Engineer: What is the target, and where does the binder sit?

Analyst: It is a DUF4258 domain-containing protein from Cyanophyceae. The binder, a nanobody, covers a site made of a helix, several strands and nearby loops.

Engineer: The target sequence is: MTQHLSDYQNRSIRLSKERLAHILEHPEMVELASQIAKVLQEPQVVRQSSSDRRVQLYYCYYEQSMVGAKWLCVVVKHLPDDALIITAYLTDKIKQGVDLWQNQ

The starting nanobody is: QVQLVESGGGSVQAGGSLRLSCAASGKLSDDFTVGWFRQAPGKEREGVAALDVDDRRTYYADSVKGRFTVSLDNAKNTVYLQMNSLKPEDTALYYCAAHKIPMLPGLLAEDADYWGQGTQVTVSA

Co-folded model of the target and the binder:
Amino acid sequence: MTQHLSDYQNRSIRLSKERLAHILEHPEMVELASQIAKVLQEPQVVRQSSSDRRVQLYYCYYEQSMVGAKWLCVVVKHLPDDALIITAYLTDKIKQGVDLWQNQ
Amino acid sequence: QVQLVESGGGSVQAGGSLRLSCAASGKLSDDFTVGWFRQAPGKEREGVAALDVDDRRTYYADSVKGRFTVSLDNAKNTVYLQMNSLKPEDTALYYCAAHKIPMLPGLLAEDADYWGQGTQVTVSA
């Protein structure tokens, strides 16, 4: 069953069962999958991918993951009539790109 | 634009090893994920191994974990797949692929932006 989530600009973002299952192939994401909605709604940083302008990277910092303090990145592809989560993962750094949003 | 050319396929007996190469004609950007897919006759194409170009984090299908290793030589713009302890079930056409999406765990074919033409691997019992 596909979920429909809202982002910080009230855009509808789809998360399919296939994409969620793909994200959960990473054991460290099992406890953090519930946080994907929060990262979309209240990102600390949003960046546009330098390689694909349709792709935006939404970040929140998490102090207590299975692998320590990390950024949770949710990767969203924005299409003319659709937007979907491609993947989500933990990382030590925010990727380079054009800043679209920063929360204080 | 990037062109991908695979090489290194061939025939080998079970237990053997092969190393596949994928030469890229353009620069692999730091926000790419590169990797390998395979398709056996009568089966769906499946992701085999992937590597994030920036931080070199790797992902493997469960069926190949511990036997296959993906790597990248930035100087040569070449992605490698070292295949050890090969089994007849590994027989397939192997494709190199690149995605403009970073950190794509367990590659999905629908997301690939660039594909090679494939190289055949045949493993005899």
């Amino acid at each position: 069953m596909t979920q429909h989530l809202s982002d910080y600009q009230n855009r509808s973002i789809r998360l399919s069962k296939e994409r969620l299952a793909h994200i959960l192939e990473h054991p460290e994401m099992v406890e953090l999958a519930s946080q994907i909605a929060k990262v979309l709604q209240e990102p600390q940083v949003v960046r546009q991918s330098s390689s694909d302008r349709r792709v935006q990277l939404y970040y929140c910092y998490y102090e207590q993951s299975m692998v320590g303090a990390k950024w949770l990145c949710v990767v969203v592809k924005h299409l003319p009539d659709d937007a979907l989560i491609i993947t989500a993962y933990l990382t030590d750094k925010i990727k380079q790109g054009v800043d679209l949003w920063q929360n204080q | 634009q990037v062109q991908l050319v695979e090489s290194g396929g061939g025939s080998v007996q079970a237990g053997g090893s092969l190393r596949l190469s994928c030469a890229a004609s353009g620069k692999l950007s730091d926000d790419f994920t590169v990797g390998w897919f395979r398709q056996a006759p009568g089966k769906e194409r499946e992701g085999v191994a992937a590597l994030d170009v920036d931080d070199r984090r790797t992902y493997y299908a469960d069926s190949v974990k511990g036997r296959f290793t993906v790597s990248l030589d930035n100087a040569k713009n070449t992605v490698y797949l070292q295949m050890n302890s090969l089994k007849p079930e590994d027989t397939a056409l192997y494709y190199c692929a690149a995605h403009k999406i970073p950190m794509l765990p367990g590659l999905l074919a629908e997301d690939a932006d660039y594909w090679g033409q494939g190289t055949q691997v045949t493993v005899s019992a």

Analyst: Numbering runs sequentially along each chain, without an antibody scheme. All structures and binding changes here are computed, and none is confirmed by measurement. At the start, CDR1 meets the target's serine loop around Ser51, CDR2 aspartates pair with its Lys93 and Lys95, and CDR3 spans the helix and strands. Each variant is compared with the parent, the best design so far.

Engineer: What does E110D do?

Analyst: The predicted effect is negative. The binder's Glu110, in CDR3, forms a salt bridge with target Arg19 while lying near the like-charged Glu18. The variant has no reliable pose, but aspartate may be too short to reach the arginine comfortably.

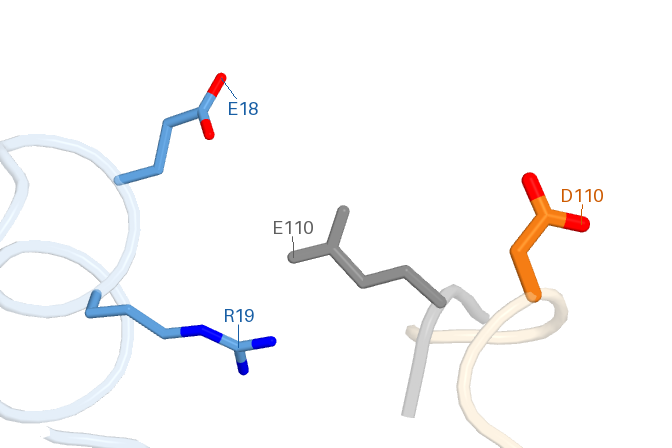
E110D is shown near target Glu18 and Arg19, with the old side chain gray, the new one orange and target residues blue. Each close-up shows one of several predicted models, with close polar atoms joined by dashes; the description keeps to bonds found in a majority of the models.

Engineer: And S29Y, in CDR1?

Analyst: It is predicted to be neutral. Ser29 hydrogen-bonds to target Ser51, whereas tyrosine rests against it, and the binder's Asp31 loses its packing there. The exchange seems to balance out, so the parent stays.

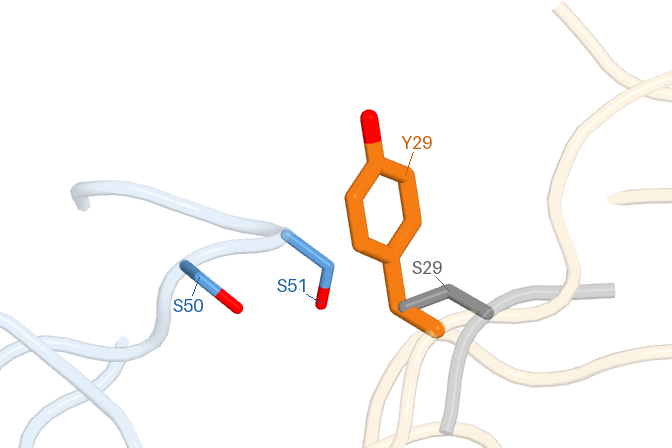
S29Y is shown beside target Ser50 and Ser51.

Engineer: What about L108F?

Analyst: Predicted binding is essentially unchanged. Leu108 in CDR3 lies against Arg19 and His22 of the target helix. Phenylalanine also reaches Glu18, and the binder's Met103 gains a backbone hydrogen bond to target Thr87. The ring fits without a clear advantage and is not kept.

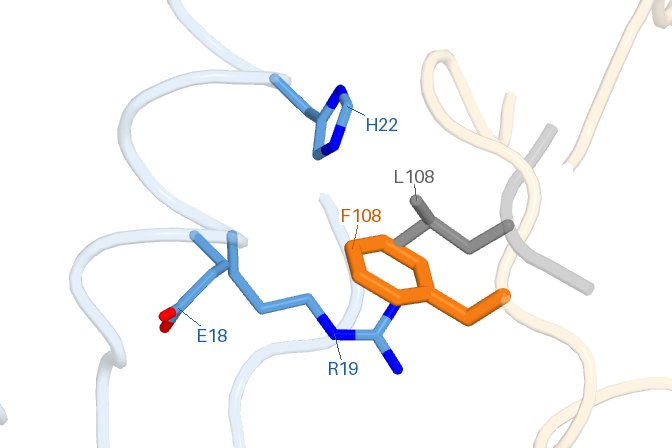
L108F is shown with target Glu18, Arg19 and His22.

Engineer: How does K100L fare?

Analyst: Its predicted effect is negative. Lys100 in CDR3 leans on the target's Asp52, and with leucine the complex cannot be placed with confidence. A positive charge may suit that acidic neighbor, although the parent shows no salt bridge there.

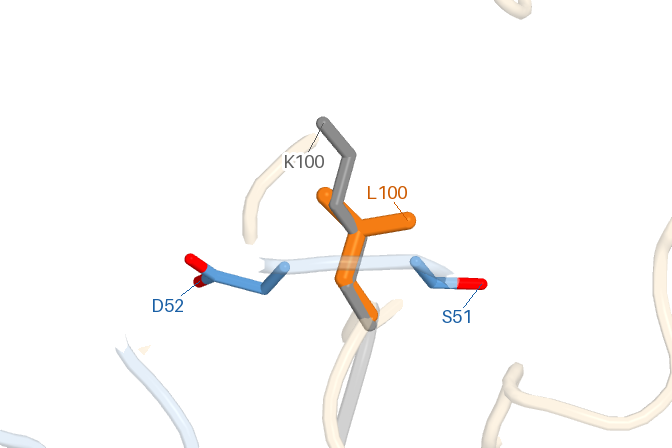
K100L is laid onto the earlier design's pose, near target Ser51 and Asp52.

Engineer: What happens with D111Q?

Analyst: The prediction is negative. Asp111 in CDR3 forms a salt bridge with target Arg19, which neutral glutamine cannot do. The variant's pose is uncertain, but the lost charge pairing is a plausible cause.

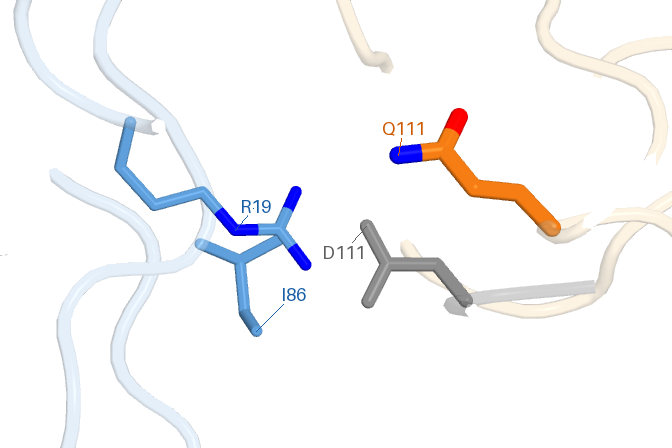
D111Q is shown with target Arg19 and Ile86.

Engineer: And P105K?

Analyst: It has a negative predicted effect. Pro105 in CDR3 nestles against the target's His22, His26 and Thr87. Lysine yields no dependable pose, perhaps because a long, charged chain is hard to accommodate there.

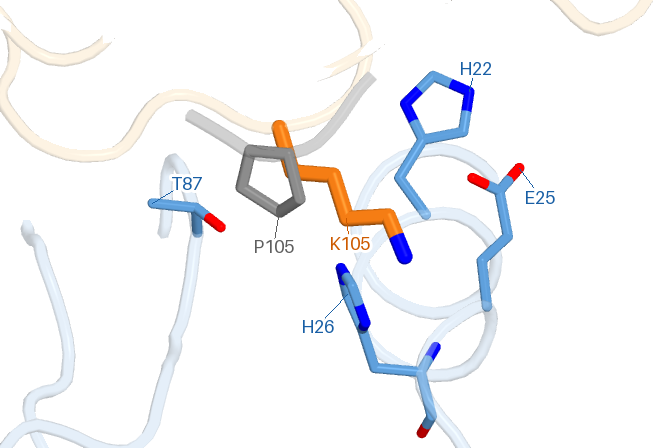
P105K is shown among target His22, Glu25, His26 and Thr87.

Engineer: What does F32L bring?

Analyst: A negative effect is predicted. Phe32 in CDR1 touches target Ser51, and the leucine variant has no settled placement. The ring may cover the serine better or support its own loop.

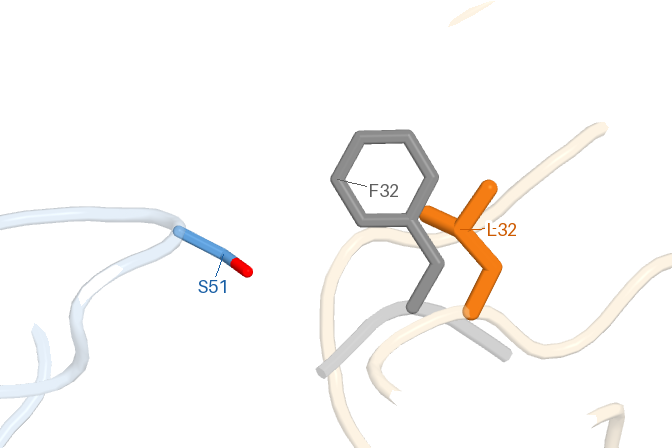
F32L is shown next to target Ser51.

Engineer: What about P105T?

Analyst: That is about even in the predictions. Threonine keeps proline's contact with target His26 and hydrogen-bonds to the backbone of His22, while the Thr87 contact goes and the binder's Leu108 leaves target Arg19. A compact residue appears to be tolerated, but the parent keeps proline.

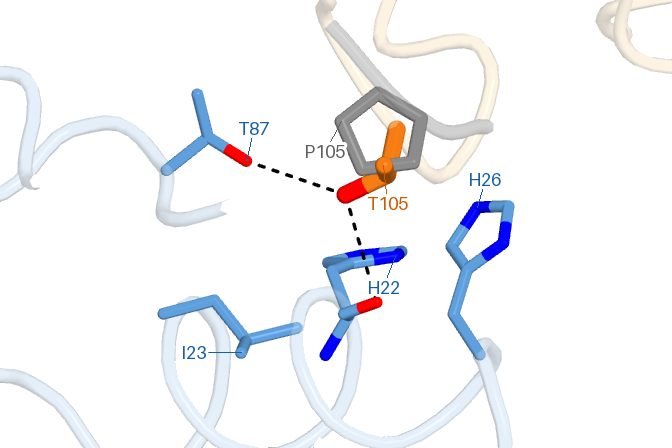
P105T is shown with target His22, Ile23, His26 and Thr87.

Engineer: How does M103V do?

Analyst: The predicted effect is strongly positive, and this becomes the parent. Met103 in CDR3 lies against target Tyr89, whereas valine meets Ile86 and makes a backbone hydrogen bond to Thr87. The binder's Arg57 and Pro102 now reach Tyr89, and its Ile101 reaches target Val55. The short, branched side chain probably lets the loop settle closer to the strands.

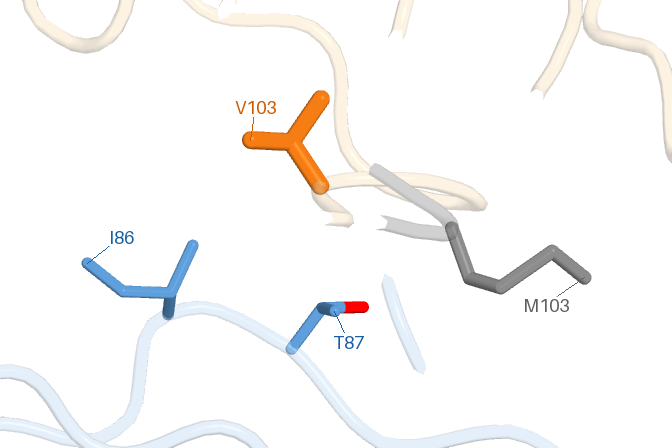
M103V is shown near target Ile86 and Thr87, with the old binder laid onto the new pose.

Engineer: And K100D on that parent?

Analyst: The prediction is strongly negative. Lys100 now contacts both Ser51 and Asp52 of the target. Aspartate gives no trustworthy pose, and repulsion from that Asp52 is a likely reason. Together with leucine, it suggests that lysine's charge or length matters.

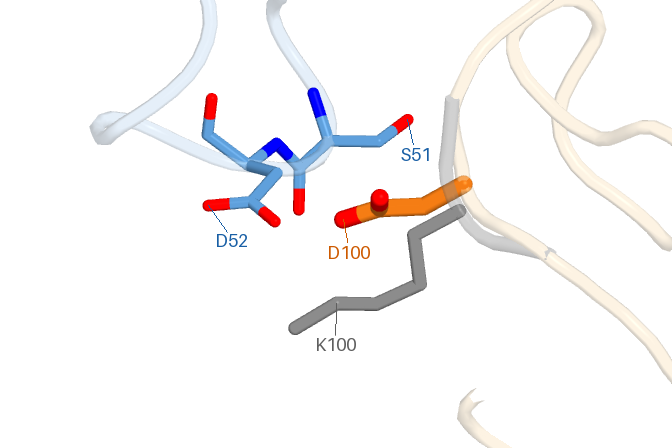
K100D is laid onto the earlier design's pose, beside target Ser51 and Asp52.

Engineer: What does G106T do?

Analyst: Its predicted effect is positive, so it joins M103V in the parent. Gly106 in CDR3 only grazes target His22 and Thr87, while threonine fits against the histidine and hydrogen-bonds to Thr87. This seems to outweigh losing the binder's Leu104 backbone bond to Thr87 and its Leu108 contact with target Glu18.

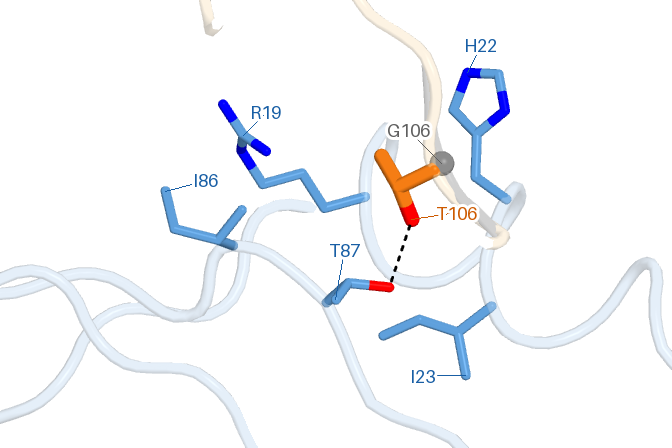
G106T is shown with target Arg19, His22, Ile23, Ile86 and Thr87.

Engineer: What about L104P?

Analyst: A large negative effect is predicted. Leu104 in CDR3 merely brushes target Thr87 and Tyr89, yet proline leaves the pose unresolved. Proline restricts the backbone and removes its amide hydrogen, which could distort this stretch of the loop.

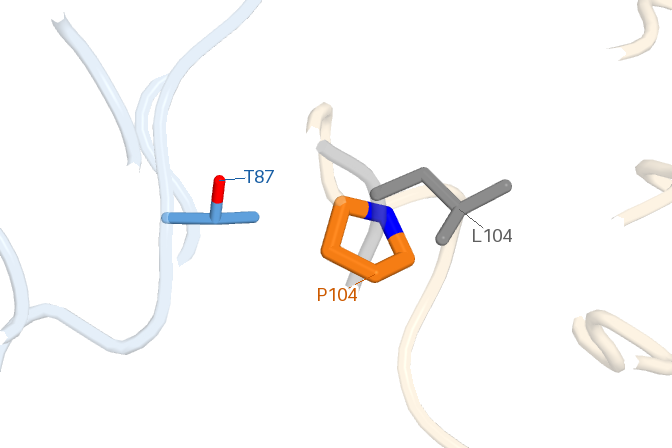
L104P is shown beside target Thr87.

Engineer: And Y59N, in CDR2?

Analyst: It is predicted to be strongly negative. Tyr59 has only a faint contact with target Glu25, and asparagine produces no convincing pose. So light a contact does not explain the size of the loss.

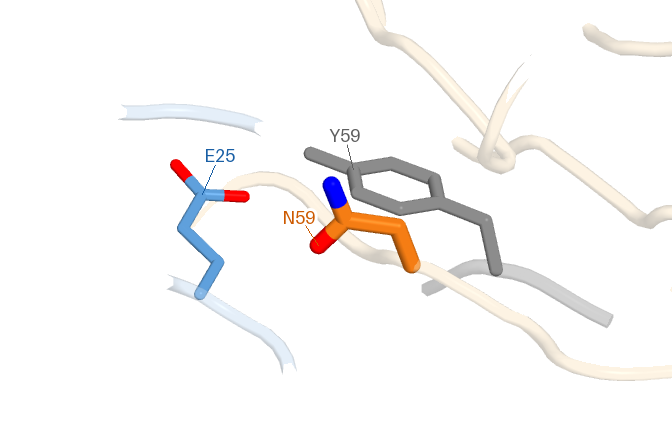
Y59N is shown near target Glu25.

Engineer: How does P105L fare?

Analyst: The predicted effect is large and negative. Proline now rests on target His26, whereas leucine makes a backbone hydrogen bond to it and reaches Tyr89. The binder's Tyr59 gains contact with His26, and its Arg57 trades Tyr89 for the backbone of target Leu90. However, the binder's Val103 and Thr106 both lose their hydrogen bonds to Thr87, suggesting that the extra bulk displaces CDR3.

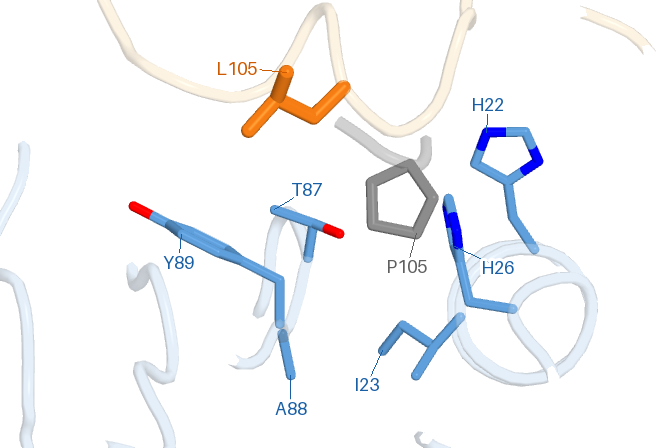
P105L is shown among target His22, Ile23, His26, Thr87, Ala88 and Tyr89.

Engineer: What happens with H99F?

Analyst: The predicted effect is positive, and the parent takes it on. Neither histidine nor phenylalanine at this CDR3 position keeps a steady contact with the target, so contacts cannot explain the gain. Better support for the loop from within the nanobody is one possibility.

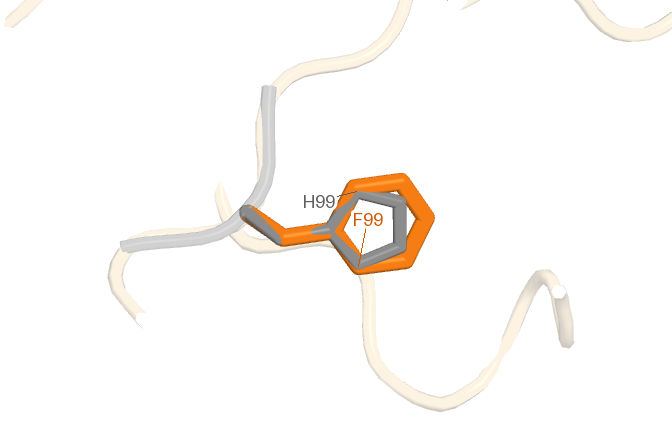
H99F is shown with no target residue close enough to be drawn.

Engineer: And L104Y?

Analyst: Its effect is strongly negative in the predictions. Tyrosine presses against target Tyr89, which leucine only skims, and the binder's Asp31 and Arg57 gain hydrogen bonds. But the binder's Val103 loses both Ile86 and its backbone bond to Thr87, and Ile101 leaves target Asp52. As may be true of proline here, the ring seems to disturb how neighboring residues sit.

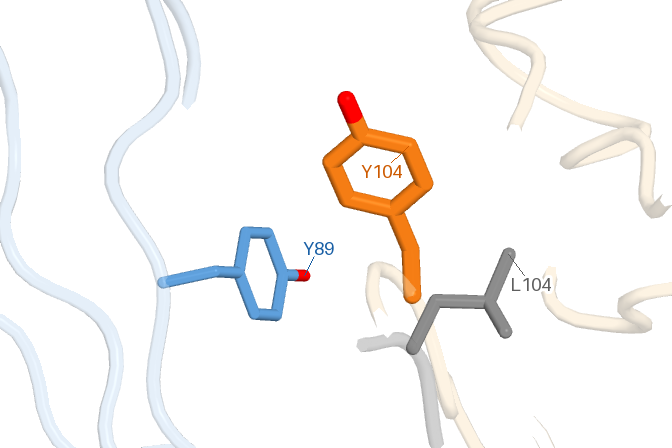
L104Y is shown beside target Tyr89.

Engineer: What does D31P do?

Analyst: No appreciable change is predicted, so the parent stands. Asp31 in CDR1 hydrogen-bonds to target Ser49 and the backbone of Ser50 and Ser51. Proline instead lies against Ser51 and Lys95, and the binder's Ser29 also loses its bond to Ser51. In apparent compensation, the binder's Asp30 forms a salt bridge with Lys95 and its Lys100 makes a backbone hydrogen bond to Ser51.

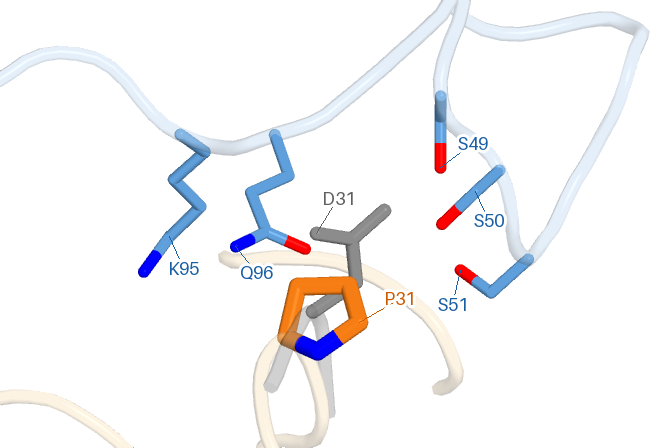
D31P is shown with target Ser49, Ser50, Ser51, Lys95 and Gln96.

Engineer: What about P105I?

Analyst: The prediction is negative by a wide margin. Isoleucine keeps the contact with target His26, adds a backbone hydrogen bond to it and reaches Ile23 and Tyr89. Despite further gains by the binder's Asp31, Arg57 and Pro102, its Val103 leaves target Ile86, Ile101 leaves target Asp52 and Arg57 leaves Tyr89. As with leucine, a larger residue appears to gain local contact at the expense of the loop's fit.

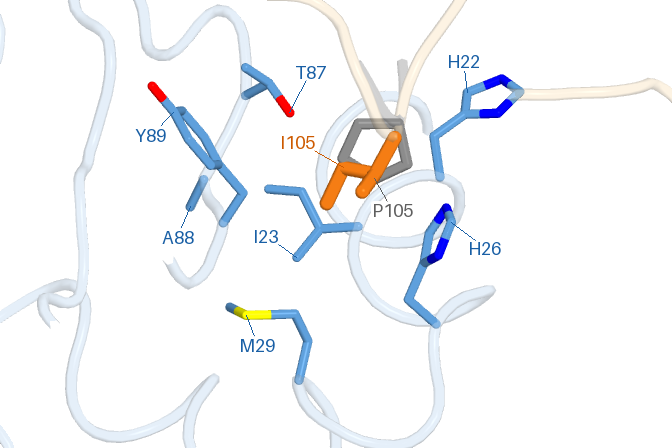
P105I is shown among target His22, Ile23, His26, Met29, Thr87, Ala88 and Tyr89.

Engineer: Which design is best overall?

Analyst: It is M103V/G106T/H99F, with a confidently modelled interface and far better predicted binding than the start.

Its sequence is: QVQLVESGGGSVQAGGSLRLSCAASGKLSDDFTVGWFRQAPGKEREGVAALDVDDRRTYYADSVKGRFTVSLDNAKNTVYLQMNSLKPEDTALYYCAAFKIPVLPTLLAEDADYWGQGTQVTVSA

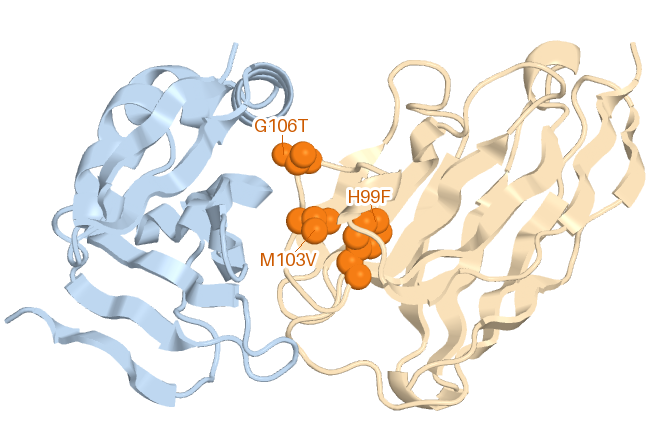
The whole final complex is shown with the target pale blue, the binder pale orange and the side chains that differ from the start as orange spheres.

Engineer: So what does this target want from a binder?

Analyst: The predictions favor a CDR3 seated closely on the strands. The binder's Ile101, Pro102 and Val103 supply compact hydrophobic side chains for the target's Val55, Leu57, Ile86 and Tyr89, while the Val103 backbone and Thr106 hydrogen-bond to Thr87. Position 105 suits something small beside target His26, and Leu108 covers the helix, where phenylalanine is also tolerated. Behind the interface, phenylalanine is preferred to histidine at 99.

Around this core, they favor the binder's Glu110 and Asp111 facing target Arg19, and Lys100 beside target Asp52. The binder's own Asp52 and Asp54 pair with the target's loop lysines, though no variant tests them. Positions 29 and 31 allow some change, while aromatic Phe32 and Tyr59 are best kept.

They disfavor shortening the acid at 110, neutralizing 111, leucine or aspartate at 100, proline or tyrosine at 104, and lysine, leucine or isoleucine at 105. Above all, added contacts do not pay in these models when they cost CDR3 its hold on the target's Ile86 or Thr87.